The target is an endosialidase from Cellulosilyticum, possibly just one domain of the protein. The binding site lies mostly on its strands, where F44, V47 and L61 sit among lysines and polar residues such as E59, Q87 and S121, with loops contributing K26, E46, P62 and T113.

Target sequence: MAVVNEIIRVEENGALSFGNYELQEKTKVVDFEVEGRFYKAKTFYEVTKLKRDGALVYESLPGTAVHQFKVTDNGVSFEVEGNGSSQITMELEPATDYKLIISDVTVGNIRSTVSGKLSFSVDCAKEAQTVEIKKVK

The binder is an 87-residue minibinder that faces this site mainly with helices 2 and 4.

Starting binder sequence: NNKEKEKIIKEILKIVRKLLKRFGFSEKMTEALVSFMSRVGQKLSVDFLKEILKAVKKLKNKKPKDGSYELMEVFTTVVDEYLGDDD

Structure prediction before any mutation:
Amino acid sequence: MAVVNEIIRVEENGALSFGNYELQEKTKVVDFEVEGRFYKAKTFYEVTKLKRDGALVYESLPGTAVHQFKVTDNGVSFEVEGNGSSQITMELEPATDYKLIISDVTVGNIRSTVSGKLSFSVDCAKEAQTVEIKKVK
Amino acid sequence: NNKEKEKIIKEILKIVRKLLKRFGFSEKMTEALVSFMSRVGQKLSVDFLKEILKAVKKLKNKKPKDGSYELMEVFTTVVDEYLGDDD
Repeated sequence: MAVVNEIIRVEENGALSFGNYELQEKTKVVDFEVEGRFYKAKTFYEVTKLKRDGALVYESLPGTAVHQFKVTDNGVSFEVEGNGSSQITMELEPATDYKLIISDVTVGNIRSTVSGKLSFSVDCAKEAQTVEIKKVK
Repeated sequence: NNKEKEKIIKEILKIVRKLLKRFGFSEKMTEALVSFMSRVGQKLSVDFLKEILKAVKKLKNKKPKDGSYELMEVFTTVVDEYLGDDD
């Protein structure tokens, strides 16, 4: 995996890739249109943040690079890399239970807040990690 | 003004470190988040930092589950101010 030098791009399969944690100063792309929705991506070593139509999609502290970000009816999946441990905050469905799977290991169930926020840590020190967040019905 | 800013940042970091540990963040993640706040705080206004200080003080009595998410909302607010998201 590598950082996203374009800051944000659409992959051939329609998934999003974004983030460049190697940058020393914040860099942004605004008004990135995909199927009528407008994304704003901001990224560097301190932060990677993605918004869609003004609402939070993904935020990491420190910065990360994200590949193959897919939003489905049942949840979200993506690959993430960074320099070490990163705290990820996302906005999903409000007050909803999700199963968190990191690199094929079920970490556990976590519940989003009444505003839809979900937060968890990922350790990317050795290698990129896959993340799956699946709604528990 | 710089001296006032550094005093406020020091107090924020002390509170945030204690909160992160109490709310169950790992040592590695605690240090990463404290380091983030330290670096970013230097670039924020004194008035904004005063509001952040008030916010983290309110979390001292929160239970770990509720408190952890509220603390991450404070970090999101800091990120938004630092990145200038009202552009």

All structures and outcomes here are computed, not measured. Each trial changes the binder and is compared with the reference, the best design so far, which is initially the starting binder.

## Trial 1: M29I and F75K

Q: Binder M29 (helix 2) rests on target S85, S86 and Q87, and binder F75 (helix 4) on target L61. What do M29I and F75K do?

A: The pair is predicted to be neutral and is not kept. I29 adds target S121, while K75 retains L61, forms a salt bridge with target E59 and hydrogen-bonds to target T89. Losses elsewhere, including binder D85's salt bridge to target K42, may offset these gains.

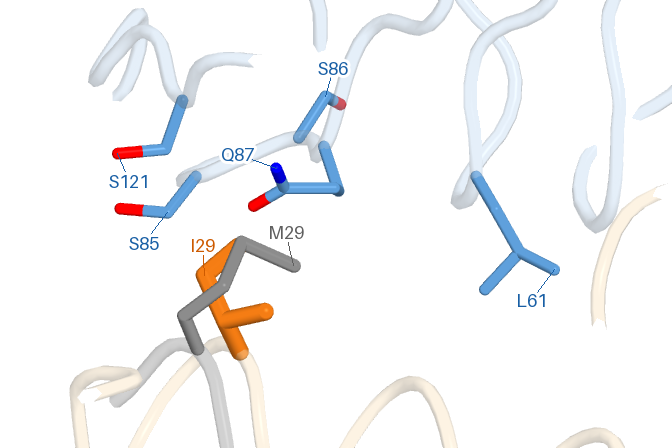
M29I near target S85, S86, Q87 and S121, with the old side chain gray, the new one orange and target residues blue. Here and below, any dashes link polar atoms that lie close in one sampled model; a bond that most other predictions lack is treated as absent in the text.

## Trial 2: K28F and F75E

Q: Binder K28 (helix 2) grazes target S85 and D123, and binder F75 lies against target L61. How do K28F and F75E fare?

A: They are predicted to be neutral, so the reference stands. F28 covers target S85, S86 and S121, but binder M29 loses S85 and S86, suggesting an exchange of contacts. E75 keeps L61 despite nearing the like-charged target E59.

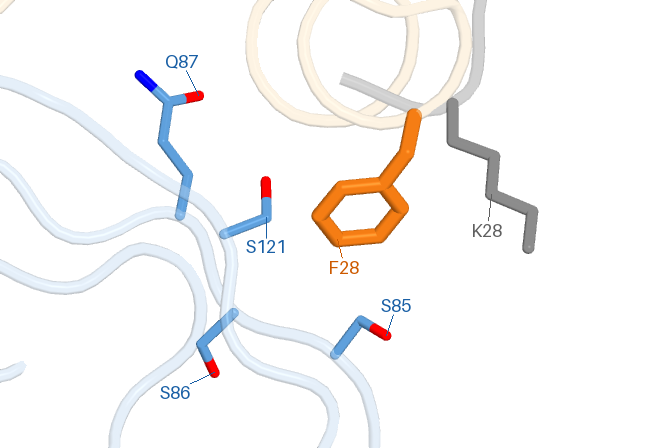
K28F near target S85, S86, Q87 and S121, with the old binder laid onto the new pose.

## Trial 3: M29S and L33Q

Q: On helix 2, binder M29 covers target S85 through Q87, and binder L33 meets target L61. What follows from M29S with L33Q?

A: This combination is predicted to be deleterious and is dropped. S29 hydrogen-bonds to target Q87 and S121, and Q33 to the backbone of L61, while binder T76 loses its bond to target E59. The new bonds probably fail to replace the nonpolar packing given up.

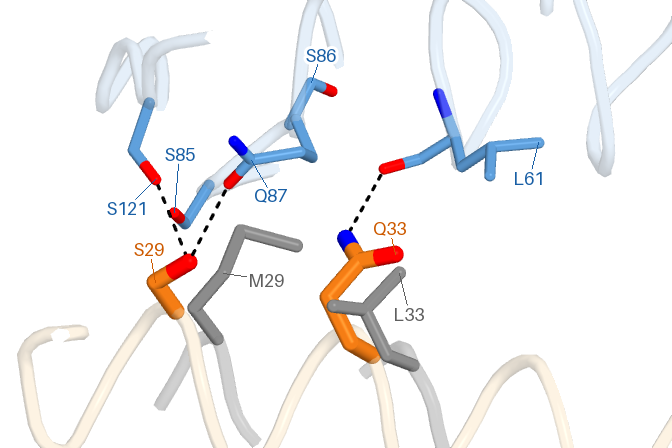
M29S and L33Q beside target L61, S85, S86, Q87 and S121.

## Trial 4: Y69F and D80M

Q: On helix 4, binder Y69 contacts target T113, L118 and S119, and binder D80 forms a salt bridge with target K49, close to the like-charged E59. What about Y69F and D80M?

A: The prediction is deleterious, and neither is kept. F69 retains the tyrosine's packing and adds target K117, whereas M80 only brushes K49. The lost salt bridge is the likelier cause, though the changes are not separated.

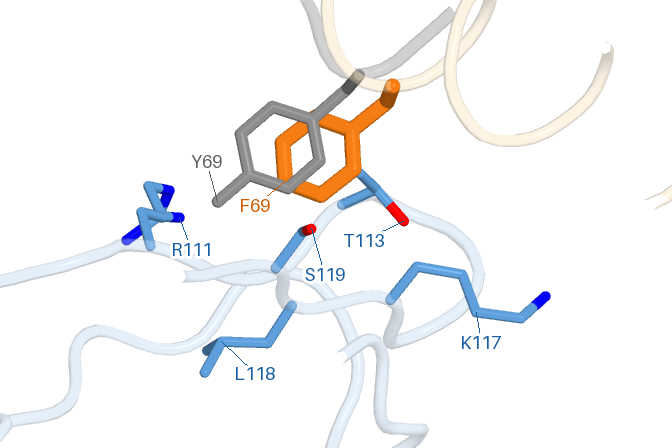
Y69F among target T113, K117, L118 and S119.

## Trial 5: V79Q and Y82W

Q: Further along helix 4, binder V79 sits against target V47, E59 and L61, and binder Y82 against target F44. How do V79Q and Y82W compare?

A: Together they are predicted to be deleterious and are discarded. Q79 keeps V47 and hydrogen-bonds to E59, and W82 adds target E46. However, binder positions 79 and 33 both lose L61, so poorer coverage of that leucine may be responsible.

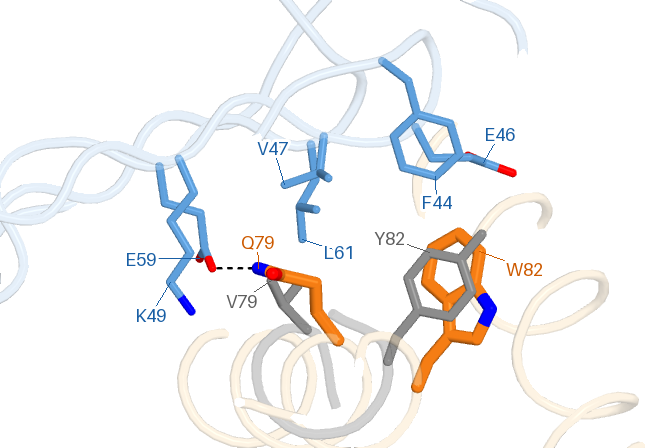
V79Q and Y82W near target F44, E46, V47, E59 and L61.

## Trial 6: F36R and E73K

Q: Binder F36 (helix 2) covers target E46, V47 and L61, and binder E73 (helix 4) forms a salt bridge with target K117. What happens with F36R and E73K?

A: The pair is predicted to be strongly deleterious and is rejected. The binder cannot be placed reliably, so new contacts are unknown. A charge on the nonpolar patch could be responsible, as could a lysine facing K117.

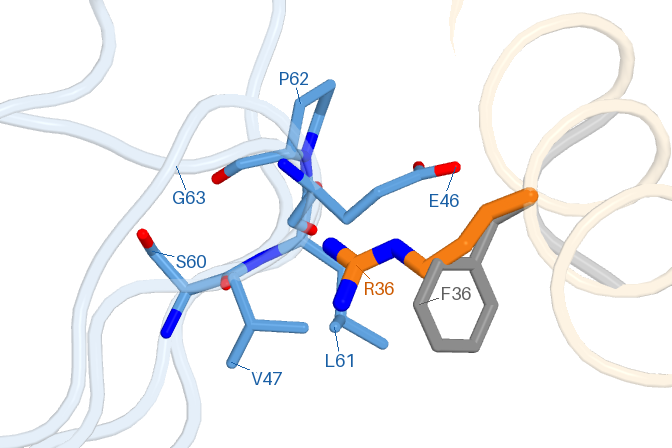
F36R near target E46, V47, L61 and P62, with the variant laid onto the earlier design's pose.

## Trial 7: L33W and E73K

Q: Binder L33 touches target L61, and binder E73 pairs with target K117. What if L33W accompanies E73K?

A: Again the prediction is strongly deleterious, with no dependable binding arrangement, and the reference holds. The charge reversal shared with trial 6 is a natural suspect, but it is never tested alone, and tryptophan may also be too bulky at 33.

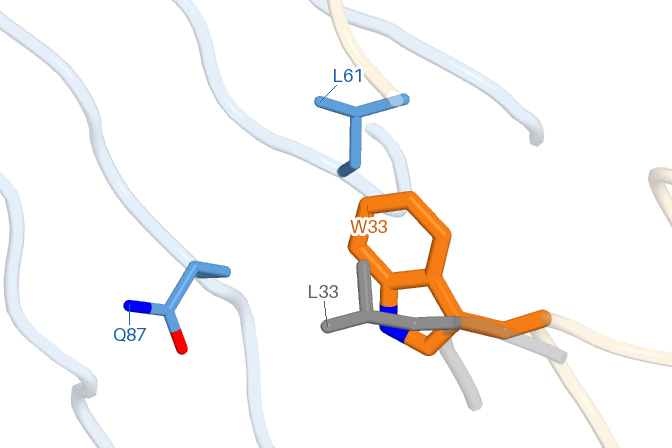
L33W beside target L61 and Q87.

## Trial 8: D85E

Q: Binder D85, in the tail after helix 4, forms a salt bridge with target K42. What does the longer side chain of D85E do?

A: It is predicted to be neutral and is not adopted. E85 makes no lasting contact with the target, which suggests that this salt bridge contributes little.

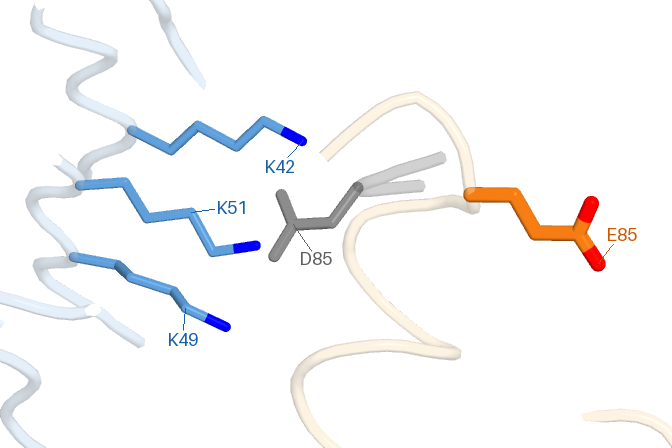
D85E near target K42, K49 and K51.

## Trial 9: R39N

Q: Binder R39 (helix 2) forms a salt bridge with target loop residue E46. What is the effect of R39N?

A: The change is predicted to be beneficial and enters the reference. N39 hydrogen-bonds to E46. A short amide may hold this glutamate with less loss of flexibility than a long arginine, though the contacts alone do not explain the gain.

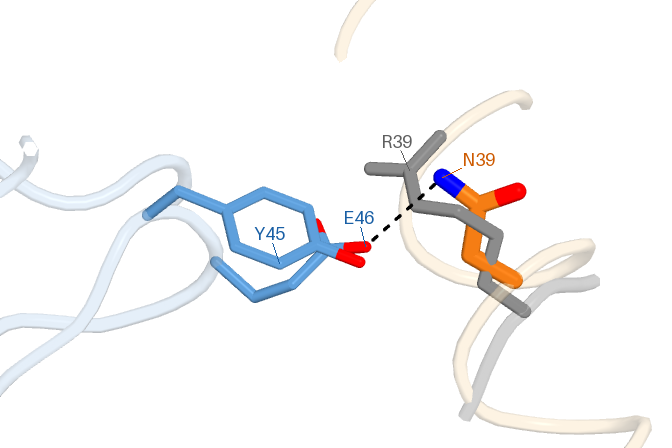
R39N beside target Y45 and E46.

## Trial 10: Y69D and L83W

Q: Binder Y69 contacts target T113, L118 and S119, hydrogen-bonding to the S119 backbone. Binder L83 (helix 4) lies against target K26 and K42, with its own backbone bonded to K26. How do Y69D and L83W fare?

A: They are predicted to be beneficial, and both are carried forward. D69 keeps only T113. W83 loses the backbone bond but spans K26, K42 and target F44. Its broad ring plausibly suits the phenylalanine and the lysines' nonpolar stems, although credit belongs to the pair.

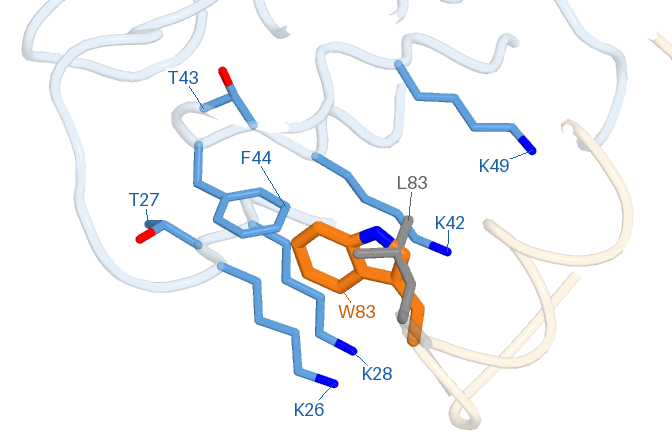
L83W among target K26, K28, K42 and F44.

## Trial 11: L33P

Q: Binder L33 now contacts target L61 and Q87. What does L33P do within helix 2?

A: Proline is predicted to be deleterious and is not kept. P33 has no stable target contact and the binder shifts, with its F36 moving onto target S86, Q87 and S121 as its F25 and M29 lose contacts. Proline probably both distorts the helix and removes useful packing.

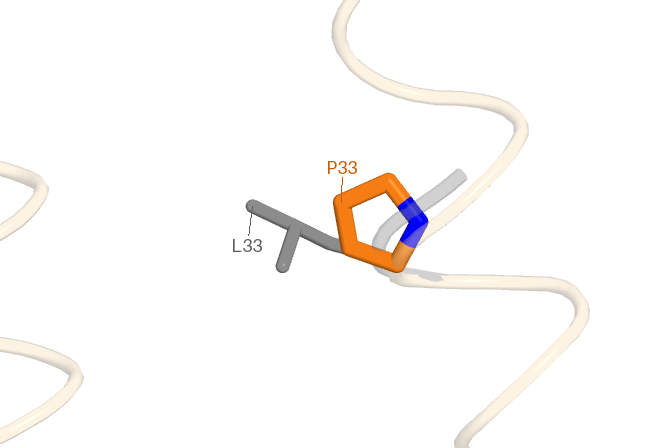
L33P with the old binder laid onto the new pose and no target residue near enough to draw.

## Trial 12: M72N and D80W

Q: Binder M72 (helix 4) leans on target Q87, and binder D80 pairs with target K49. What comes of M72N and D80W?

A: A strongly deleterious effect is predicted, so both are dropped. N72 hydrogen-bonds to target Q87 and S119, but W80 merely skims target K49 and K51. As in trial 4, the K49 salt bridge disappears, though losing methionine's packing may also matter.

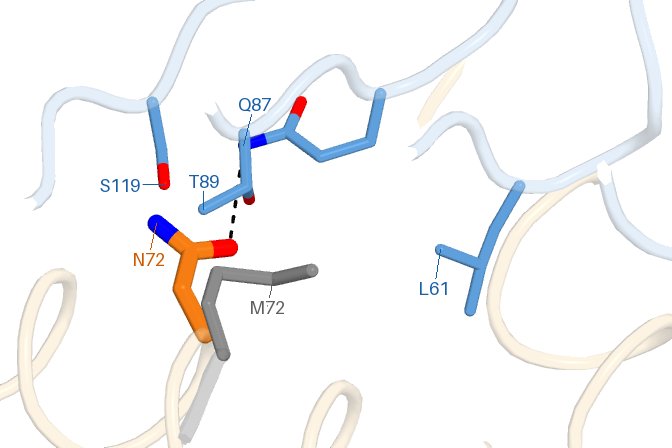
M72N near target L61, Q87, T89 and S119.

## Trial 13: S35K and W83L

Q: Binder S35 (helix 2) grazes target E46, and binder W83 spans target K26, K42 and F44. What results from S35K with W83L?

A: This is predicted to be deleterious, leaving the reference unchanged. K35 finds no regular partner. L83 regains the backbone bond to K26 and adds target K49, but loses F44. That supports a role for tryptophan without isolating it.

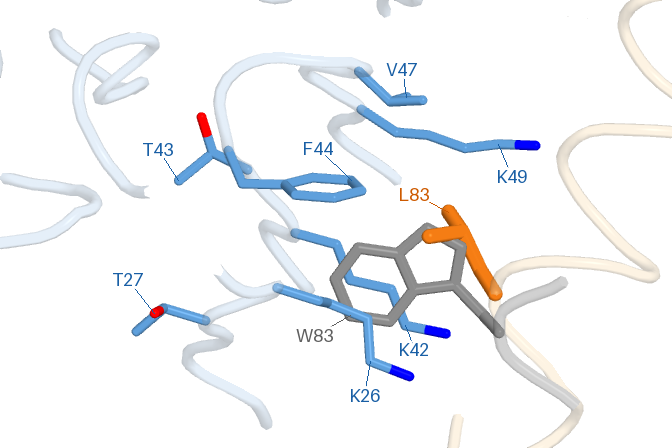
W83L among target K26, K42, F44 and K49.

## Trial 14: D87N

Q: The binder's terminal residue, D87, lightly touches target K40 and K51. What does D87N do?

A: The change is predicted to be neutral and is set aside. N87 bonds to K40 through its backbone, and the side-chain charge seems dispensable in this reference.

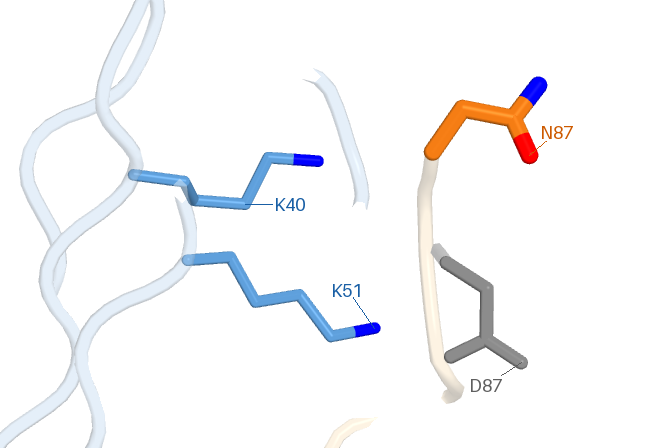
D87N near target K40 and K51.

## Trial 15: K65R and Y82E

Q: Binder K65 (helix 4) brushes target R111. Binder Y82 contacts target K26 and F44, with its backbone bonded to K26. How do K65R and Y82E compare?

A: The prediction is neutral, and neither is retained. R65 makes no persistent contact. E82 loses F44 but keeps its K26 contacts and adds a salt bridge to that lysine, which may compensate for the missing ring.

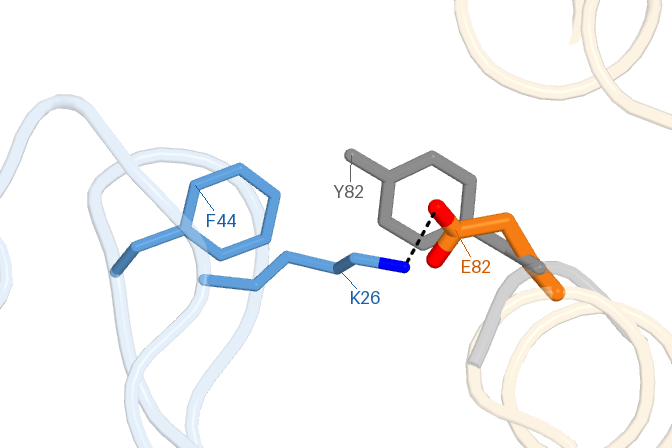
Y82E beside target K26 and F44.

## Trial 16: F36V and K60V

Q: Binder F36 covers target E46, V47 and L61, while binder K60 (helix 3) makes no regular target contact. What do F36V and K60V do?

A: The pair is predicted to be beneficial and joins the reference. V36 contacts target L61 and P62, and binder N39 and V40 settle against E46. The smaller side chain may let helix 2 fit more closely. V60 stays off the interface, but an indirect contribution cannot be excluded.

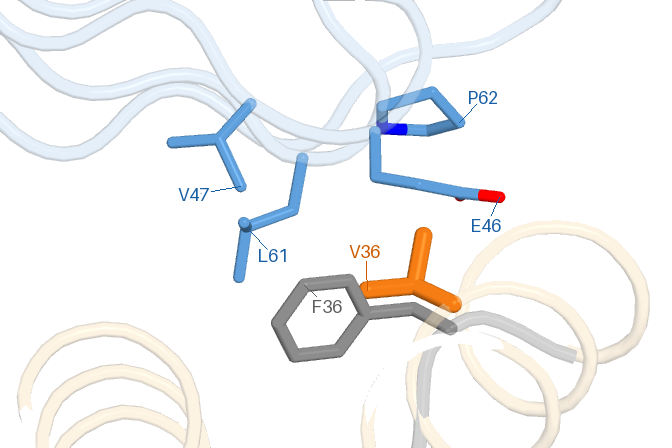
F36V near target E46, V47, L61 and P62.

## Trial 17: F75V and D87T

Q: Binder F75 rests on target L61. Binder D87 now has a backbone bond to target K40 and a salt bridge with target K42. What follows from F75V and D87T?

A: They are predicted to be deleterious and are discarded. V75 scarcely reaches L61, T87 only grazes K42, and binder T76 loses its bond to target E59. Valine may be too short, since the longer lysine and glutamate both kept L61, but the lost tail contacts could also count.

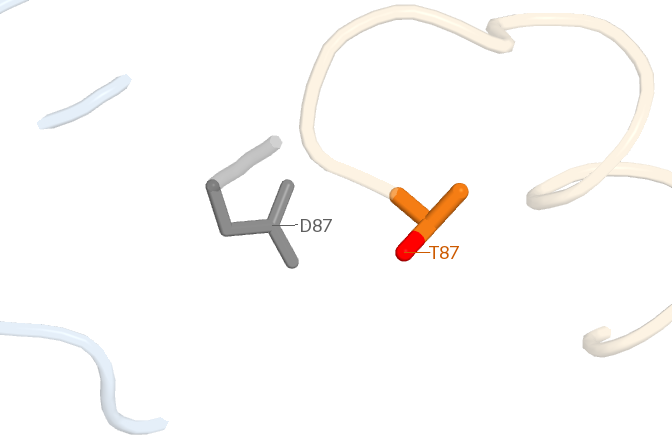
D87T with the old binder laid onto the new pose and no target residue near enough to draw.

## Trial 18: K65R

Q: Binder K65 makes only glancing contact with target R111. What does K65R do alone?

A: It is predicted to be neutral, so lysine stays. R65 is just as loosely associated with R111, consistent with a peripheral position where either basic residue serves.

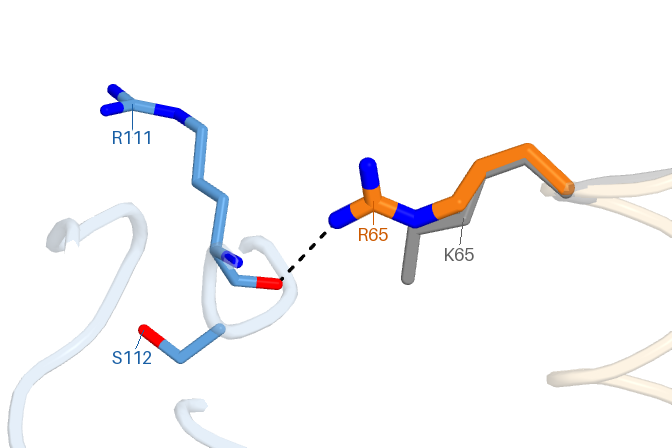
K65R near target R111 and S112.

## Trial 19: F25M and D87Y

Q: Binder F25, in the loop before helix 2, lies against target Q87, and binder D87 engages target K40 and K42. How do F25M and D87Y fare?

A: The combination is predicted to be deleterious and is not kept. M25 hardly reaches target Q87, and Y87 only skims K40. Either weakened contact could explain the result.

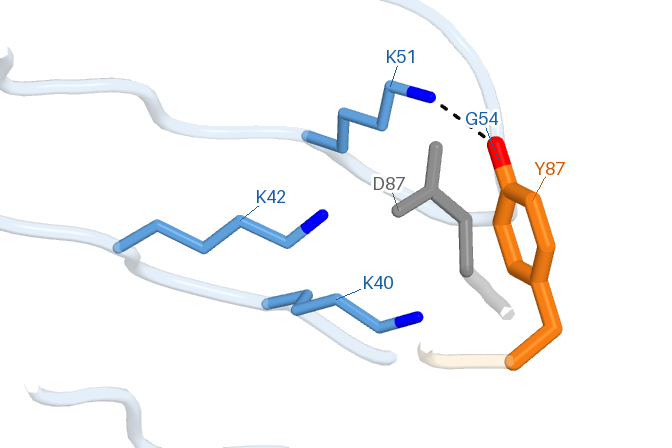
D87Y near target K40, K42 and K51.

## What this target wants

The best design comes from trial 16 and carries F36V, R39N, K60V, Y69D and L83W. It is predicted to be a large improvement on the start, with a confidently modelled interface.

Final binder sequence: NNKEKEKIIKEILKIVRKLLKRFGFSEKMTEALVSVMSNVGQKLSVDFLKEILKAVKKLVNKKPKDGSDELMEVFTTVVDEYWGDDD

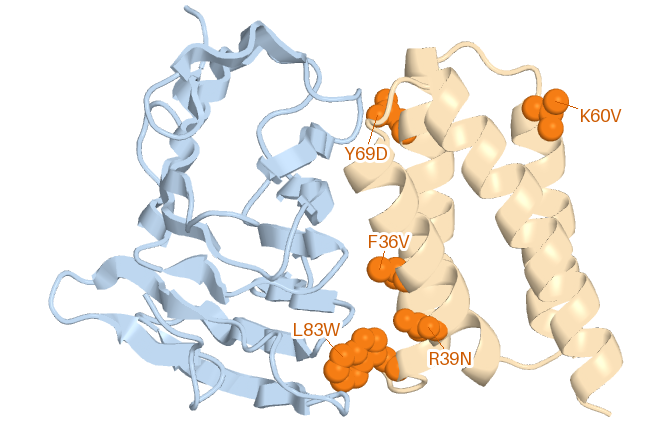
The final complex, with the target pale blue, the binder pale orange and side chains that differ from the start as orange spheres.

The predictions favor nonpolar coverage of target V47, L61 and P62, supplied by binder A32, L33, V36, F75 and V79. A small side chain appears to suit position 36, while 75 seems to need enough length to reach L61. Binder F25, M29 and M72 cover the area around target Q87, where variants trading packing for hydrogen bonds fare worse.

Around this center, the predictions favor asparagine at binder 39 facing target E46, the only gain traced to a single change. They also favor tryptophan at 83 against target K26, K42 and F44, an acid at 80 facing target K49, and retaining binder T76's hydrogen bond to target E59, though this evidence comes from paired changes. Binder positions 65 and 85 tolerate conservative swaps.

The predictions argue against proline at binder 33. Less certainly, they argue against glutamine or tryptophan there, arginine at 36, lysine at 73 opposite target K117, and nonpolar replacements for the acid at 80.